Designing a minibinder against a DUF2087 domain

How does a small protein hold on to a surface where charged, polar and greasy side chains sit side by side? Covering a hydrophobic group releases water and usually pays, while covering a polar group has a cost unless the binder replaces the hydrogen bonds that water supplied. Our target, a DUF2087 domain-containing protein from Bacilli, poses this problem across a site made mostly of helices and loops.

Here is the target: MDKIVERFMKDDKIQTIPRKEKDKIALLQYLCREFEIGHAYSEKEVNRILKRFYNDFAILRRYLVDYQLLQRDLEGKWYELAQSHHDDETSTVE

And here is the starting binder, 63 residues long: SPMPLWDAMRRFVRENPGISNEFFWAVVDEWFRRNGLDAQFELSEEENFRRLEEIARELRAAQ

In silico complex, binder last:
């Protein structure tokens, strides 16, 4: 994580969103330490956390959901760190 | 999976109920210190999980 922070952040602010997917994912994973496991957050709470790091916090929130680092409920009201999903063919049923 | 370390981290939390956030992120930080950023995309989920468990055992034993 030190390389991602060193390259893309200054004084706890994201200077640029990485263009390479692996670097972008690593930066987004670093941000996930700001969220407590098993705690549900409102969108306003997520925005307040992310705004500490980047003014366009909505794009960060979208990335976190798109890469499945955060889960959003069906109504879009609650967010939490994504739970394990099981879809690598070790599921029980057929 | 494009994020095998992240999948392993989620499994690790599931298999270690009651783990504190502080200890969990200590294990993850040590994983990155030992393996570097690129390993998170190069190692299988199973190998990542094995290394997370190894670190957790070592941190618990270091009291």
């Amino acid at each position: 994580m030190d390389k991602i922070v060193e390259r893309f952040m200054k004084d706890d602010k994201i200077q640029t969103i990485p263009r390479k997917e692996k670097d972008k994912i690593a930066l987004l994973q670093y941000l996930c330490r700001e969220f407590e496991i098993g705690h549900a957050y409102s969108e306003k709470e997520v925005n307040r956390i992310l705004k500490r790091f980047y003014n366009d916090f909505a794009i960060l929130r979208r990335y976190l959901v798109d890469y499945q680092l955060l889960q959003r409920d069906l109504e879009g009201k609650w967010y939490e760190l994504a739970q394990s999903h099981h879809d690598d063919e070790t599921s029980t049923v057929e | 999976s494009p994020m095998p370390l992240w999948d392993a981290m989620r499994r690790f939390v599931r298999e270690n109920p009651g783990i504190s956030n502080e200890f969990f992120w200590a294990v993850v930080d040590e994983w990155f210190r030992r393996n570097g950023l690129d390993a998170q995309f190069e190692l299988s989920e199973e190998e990542n999980f094995r290394r997370l468990e190894e670190i957790a055992r070592e941190l618990r034993a270091a009291q």

Each effect we discuss rests on how a model judges a predicted interface, so structures and outcomes alike are computed rather than measured. Substitutions are always in the binder, and each set is made on the best design so far.

We begin with F24R/F32Y, replacing two phenylalanines in helix 2. The starting binder cannot be placed reliably on the target, so their partners are unknown. The prediction is that this pair makes it bind worse. The variant's placement is also uncertain, leaving no contacts to explain the result, and we keep the starting design.

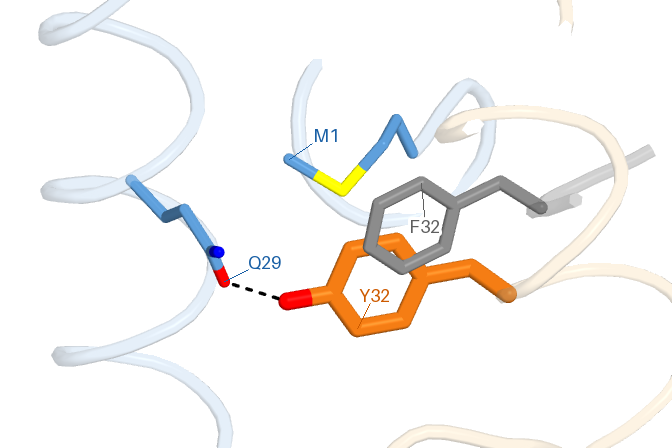
F32Y near target M1 and Q29, with the old side chain in gray, the new one in orange and target residues in blue. Here and below, any dashes link polar atoms that lie close in one sampled model; the text follows the consensus of the predictions, so the two can differ.

M3Q/F32M changes the binder's opening loop and helix 2, again at residues with no established partners. Following these substitutions, the complex is predicted to be about equally stable. It still has no dependable arrangement, and neither change is kept.

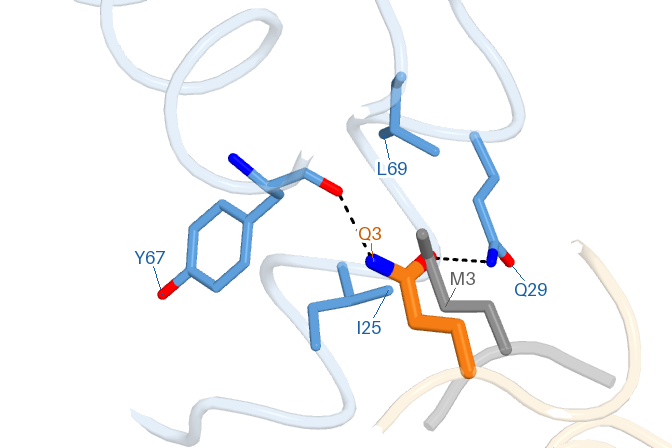
M3Q, shown with target I25, Q29, Y67 and L69.

N21F/F24L adds a ring at one position in helix 2 and removes one a turn later, where the original contacts are likewise unknown. The modelled complex holds together less tightly than the starting one. With neither reliably placed, we cannot say why.

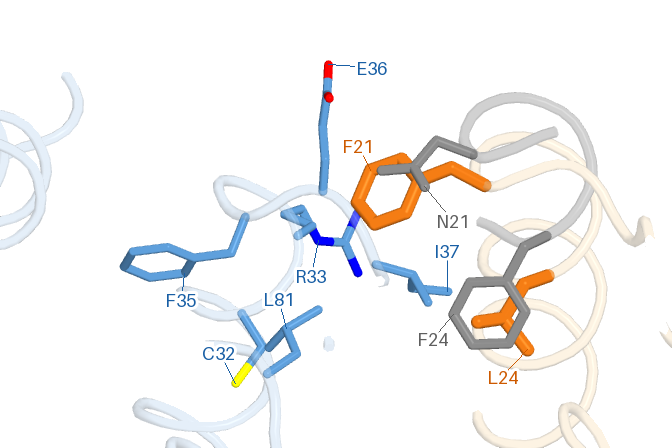
N21F/F24L, shown with target C32, R33, F35, E36, I37 and L81.

L37I/D38E takes us to helix 3, reshaping a hydrophobic side chain and lengthening an acid, neither with known partners. Predicted affinity improves over the starting design, and we now have an interface to read. Binder I37 rests against target I4 and A26, while binder E38 forms a salt bridge with target K22, despite lying near the negative charge of target D23. Better hydrophobic fit and the acid's longer reach could each contribute. We carry both forward.

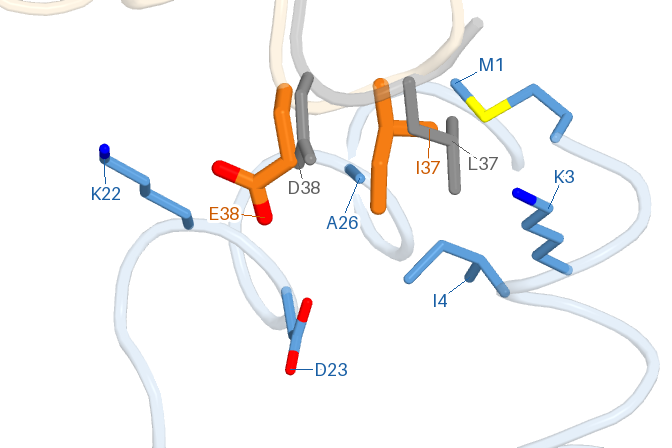
L37I/D38E, shown with target M1, K3, I4, K22, D23 and A26.

Now consider V28N/D29V in helix 2. Binder V28 has no steady partner on the target, and D29 makes a salt bridge with target R33. Per the model, the pair probably enhances recognition greatly. N28 only grazes R33, while V29 packs against it. Nearby, binder W25 gains a hydrogen bond to the backbone of target F35 and contact with target L81. Arginine has a hydrocarbon stem as well as a charge, and leaning on it may let the helix seat its tryptophan better. Both substitutions join the best design so far.

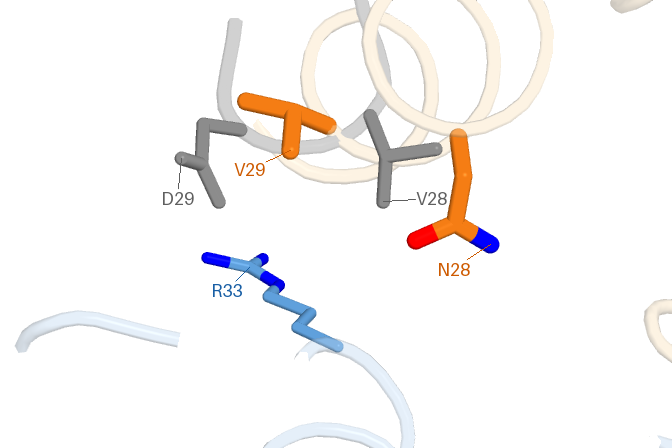
V28N/D29V beside target R33.

In F24Y/Q40M, the helix 2 phenylalanine starts out against target I37 and Q83, and the helix 3 glutamine hydrogen bonds to target Q29. This variant should bind less tightly than the best design so far. Y24 keeps only target I37, and M40 trades the hydrogen bond for packing against target I25 and A26. Binder W6 shifts from target C32 toward I25, Y67 and Q68, while binder M3 and N21 lose packing contacts. The new interactions apparently do not repay those lost.

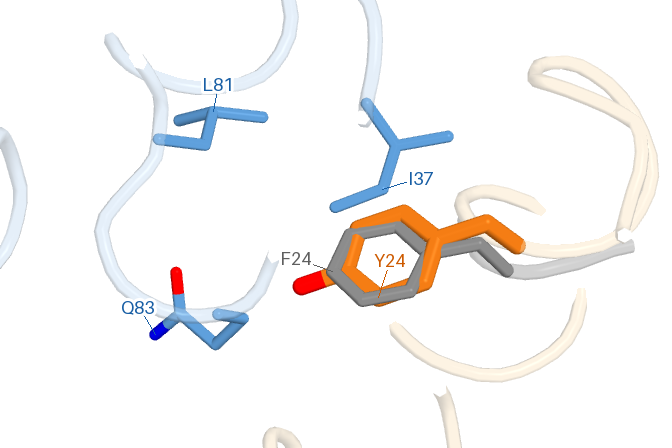
F24Y, shown with target I37, L81 and Q83.

D7E/V29D lengthens a helix 1 acid that has no lasting target contact and restores aspartate where valine lies against target R33. The model says this makes binding far worse. E7 remains unengaged. The salt bridge returns and binder M3 reaches target Y67, but binder W25 loses its hold on target F35 and L81. Those tryptophan contacts have now come and gone with V29, which suggests that valine supports a fit worth more than the charge pair.

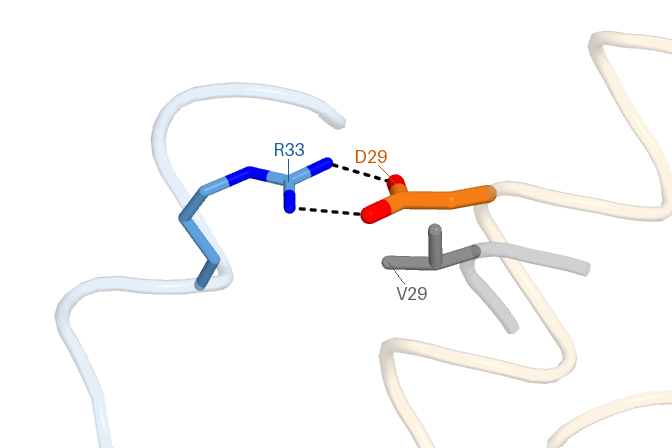
V29D beside target R33.

F32N/I37F alters two residues that share a patch: binder F32 touches target M1, and binder I37 touches target M1, I4 and A26. Following these changes, the computed complex is far less stable. N32 has no steady partner, F37 meets target A26 and Q29 but leaves M1 and I4, and binder W6 loses target C32. Uncovering the hydrophobic start of the target chain is a plausible cost.

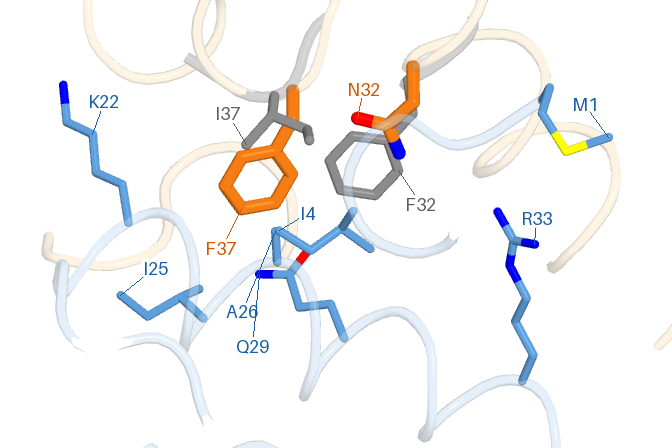
F32N/I37F, shown with target M1, I4, A26, Q29 and their neighbours.

With N28K/F32L, we replace the helix 2 asparagine that brushes target R33 and the ring against target M1. This complex is predicted to bind far less tightly than the best design so far, and its arrangement becomes uncertain. Lysine might be repelled by the arginine, or leucine might cover the methionine poorly, but we have no contacts to check either idea.

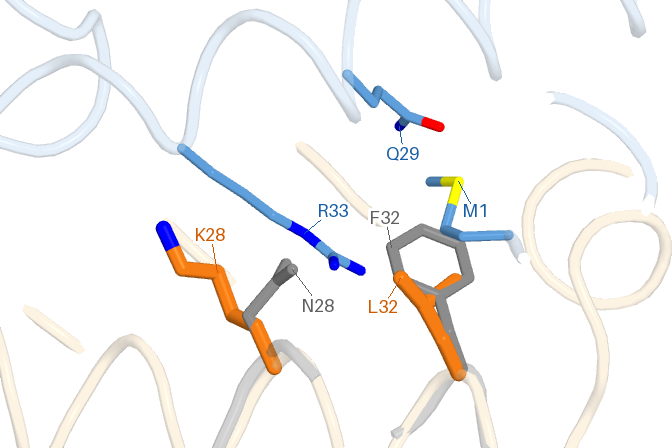
N28K/F32L laid onto the earlier design's pose, with target M1, Q29 and R33.

L5F/E58D changes helices 1 and 4, at residues that make no consistent contact with the target. Computed affinity improves over the best design so far. F5 just skims target Q29, and D58 has no steady partner, so the contacts do not really explain the gain. An effect on the binder's own fold is possible. Both substitutions are carried forward.

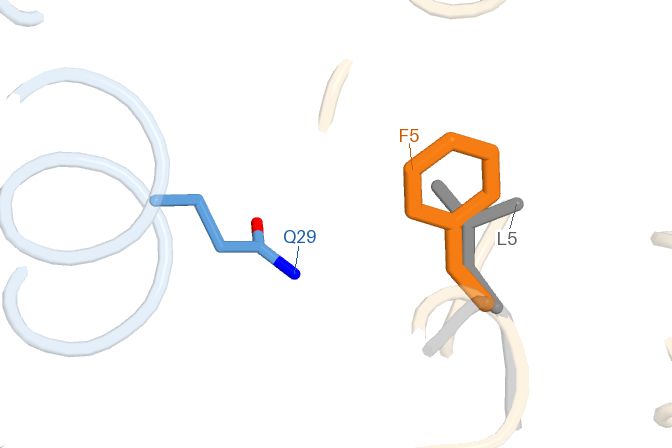
L5F beside target Q29.

I37L/F41M stays within helix 3, where binder I37 covers target M1, I4 and A26, and F41 lies against target K22 and I25. Per the model, it probably impairs recognition severely, and the binder no longer has a reliable placement. Both replacements are hydrophobic, so greasiness alone seems insufficient. The branching of isoleucine, the flat ring of phenylalanine, or both may matter.

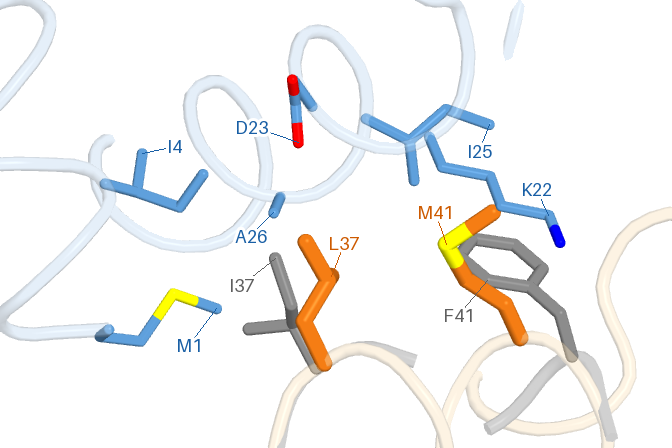
I37L/F41M laid onto the earlier design's pose, with target M1, I4, K22, I25 and A26.

N21E/I37V shortens that same isoleucine and puts an acid in helix 2. There, binder N21 touches target E36 and I37 and hydrogen bonds to the latter's backbone. The variant should bind far less tightly than the best design so far. Its contacts cannot be assigned, but glutamate could be repelled by target E36, and valine could underfill the patch around target M1.

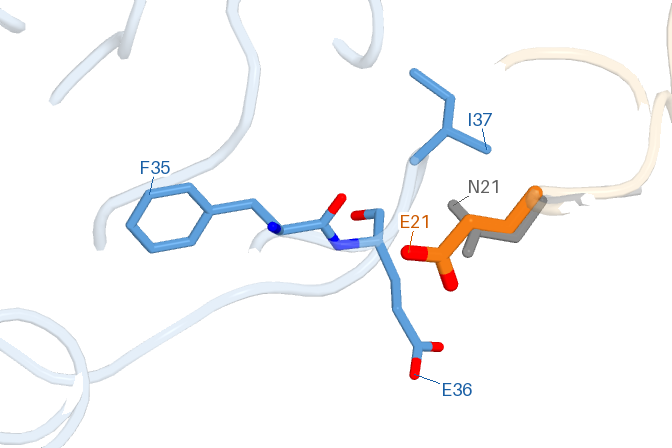
N21E laid onto the earlier design's pose, with target F35, E36 and I37.

F32R/I37V changes both binder residues that touch target M1. The prediction is much worse binding. R32 makes a salt bridge with target D2, packs against target A26 and hydrogen bonds to its backbone, but also approaches the positive target R33. V37 keeps target I4 and A26, and binder V13 loses target I37. Neither new residue covers M1, and the added polar contacts seem unable to compensate.

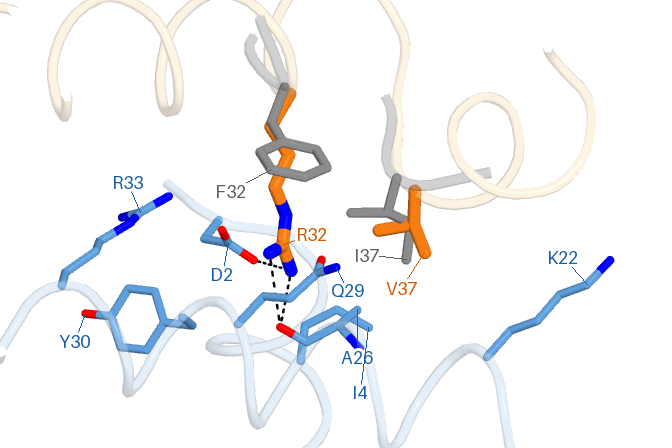
F32R/I37V, shown with target D2, I4, A26, R33 and their neighbours.

R10E/F41N involves two parts of the interface. In helix 1, binder R10 hydrogen bonds to the backbone of target A82 and rests on Q83; in helix 3, F41 covers target K22 and I25. After these substitutions, the complex is expected to be much less stable, and no trustworthy arrangement emerges. Glutamate cannot donate arginine's hydrogen bond, and asparagine lacks the ring's broad surface, so either could be responsible.

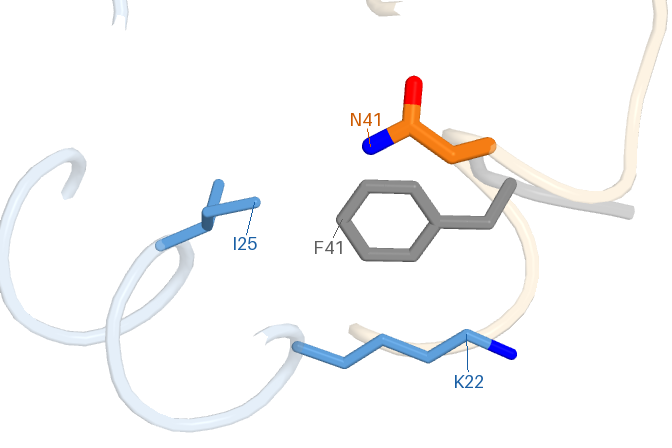
F41N laid onto the earlier design's pose, with target K22 and I25.

F24P/V29D returns us to helix 2, where F24 now contacts target I37, L81 and Q83, and V29 contacts target R33. According to the model, recognition probably suffers greatly, and the binder's position is unresolved. Proline removes the ring and tends to disrupt helices, but aspartate at 29 has accompanied a large loss before, so we cannot blame proline alone.

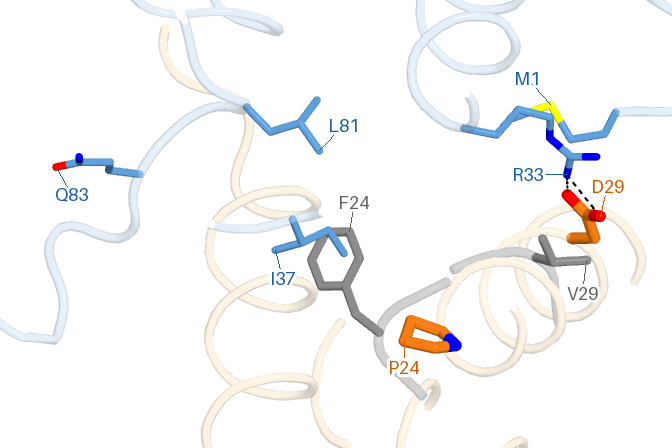
F24P/V29D, shown with target M1, R33, I37, L81 and Q83.

F24R/D58E replaces that same ring with a charged side chain and restores glutamate at the noncontacting helix 4 position. This variant should bind much less tightly than the best design so far. We get no dependable contacts, although arginine plausibly suits target I37 and L81 poorly. Position 58 was part of an earlier gain, so its reversal may contribute too.

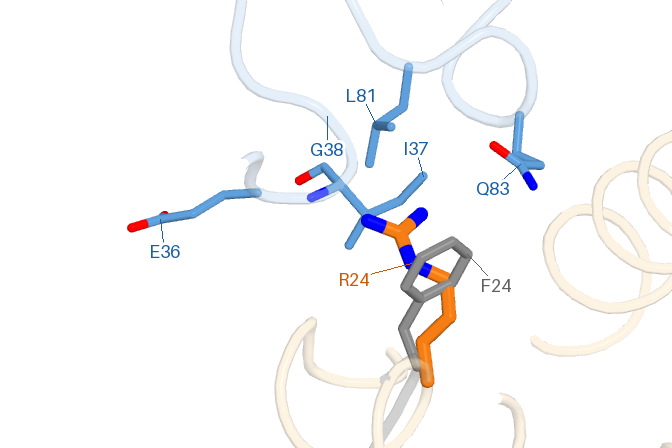
F24R laid onto the earlier design's pose, with target E36, I37, G38, L81 and Q83.

N21S/I37L shrinks the asparagine beside target E36 and I37, and restores leucine over target M1, I4 and A26. In the prediction, this makes the design bind far worse. Yet L37 keeps the same partners, and S21 retains both E36 and the backbone hydrogen bond. Binder positions 21 and 13 stop packing against target I37, while binder E38 moves away from the like charge of target D23. Poorer coverage of target I37 may matter, but the contacts only partly explain so large a drop.

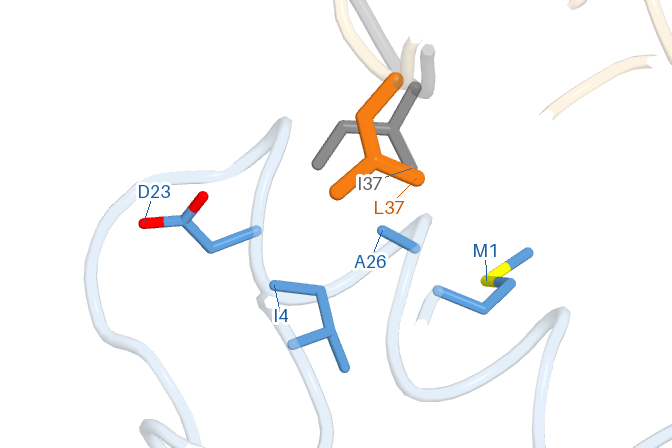
I37L, shown with target M1, I4, D23 and A26.

S20M/V29M puts methionine in place of a loop serine that grazes target I37 and the valine against target R33. Following this pair, the modelled complex is far less stable. M20 finds no steady partner, but M29 reaches target M1 as well as R33, binder M3 gains target Y67, and binder R14 hydrogen bonds to target S84. These additions do not explain the loss. Perhaps a flexible methionine seats helix 2 less well than compact valine.

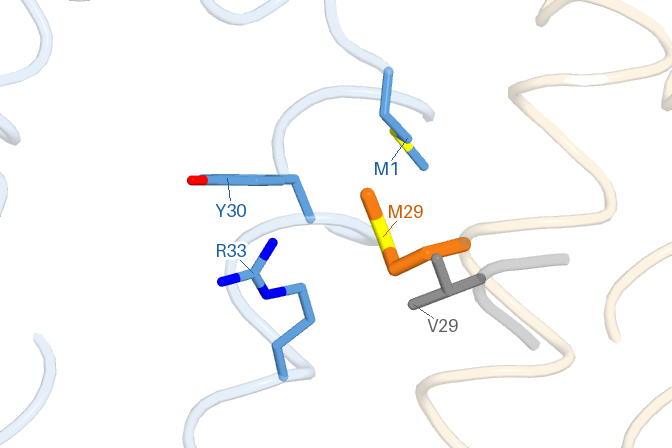
V29M, shown with target M1, Y30 and R33.

W6L/F32Y adds a hydroxyl to the ring on target M1 and replaces the helix 1 tryptophan, which touches target Q29, C32, L69 and Q83 and hydrogen bonds to Q83 and the L69 backbone. Predicted affinity is diminished versus the best design so far. L6 touches only target Q68 and Q83, Y32 exchanges M1 for a hydrogen bond to target Q29, and binder V13 loses target I37. Leucine's smaller, purely hydrocarbon side chain and the lost methionine contact may both count.

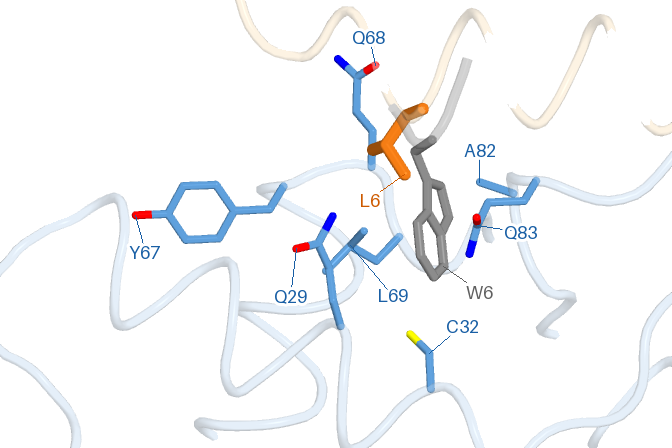
W6L, shown with target Q29, C32, Q68, L69, Q83 and their neighbours.

The best design overall therefore carries L5F/V28N/D29V/L37I/D38E/E58D. It has a confidently modelled interface and is predicted to bind far better than the start.

Its sequence is: SPMPFWDAMRRFVRENPGISNEFFWAVNVEWFRRNGIEAQFELSEEENFRRLEEIARDLRAAQ

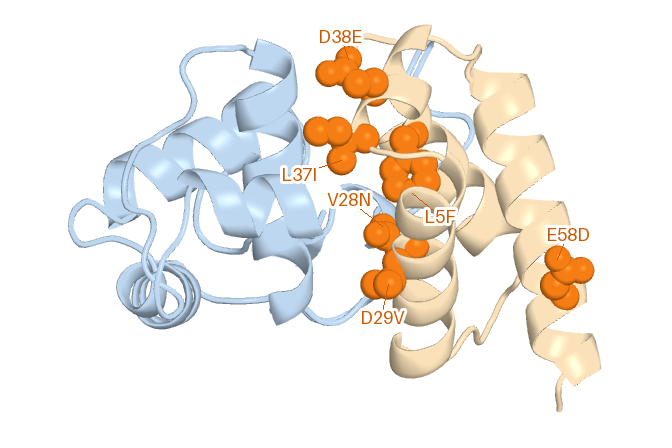
The whole final complex, with the target in pale blue, the binder in pale orange and side chains that differ from the start as orange spheres.

So what does this target want? The predictions favor well-shaped hydrophobic contacts supported by hydrogen bonds, though the substitutions came in pairs and each single preference is an inference. Around target M1, I4 and A26, they favor isoleucine at binder position 37, with phenylalanine at 32 helping to cover M1. Helix 3 also supplies an aromatic ring at 41 for target K22 and I25, glutamate at 38 for the charge of K22, and glutamine at 40 for target Q29.

Along helix 2, they favor compact valine at 29 against target R33, with tryptophan at 25 reaching target L81 and the F35 backbone. Target I37 is best covered by binder V13, a neutral amide at 21 and phenylalanine at 24. From helix 1, tryptophan at 6 and arginine at 10 combine packing with hydrogen bonds around target L69, A82 and Q83.

The predictions argue against charge or proline at binder position 24, acids at 10, 21 and 29, and giving up the rings at 6, 32 and 41. Even conservative swaps at binder position 37 deserve caution, and so does any new salt bridge that comes at the expense of the packing around it.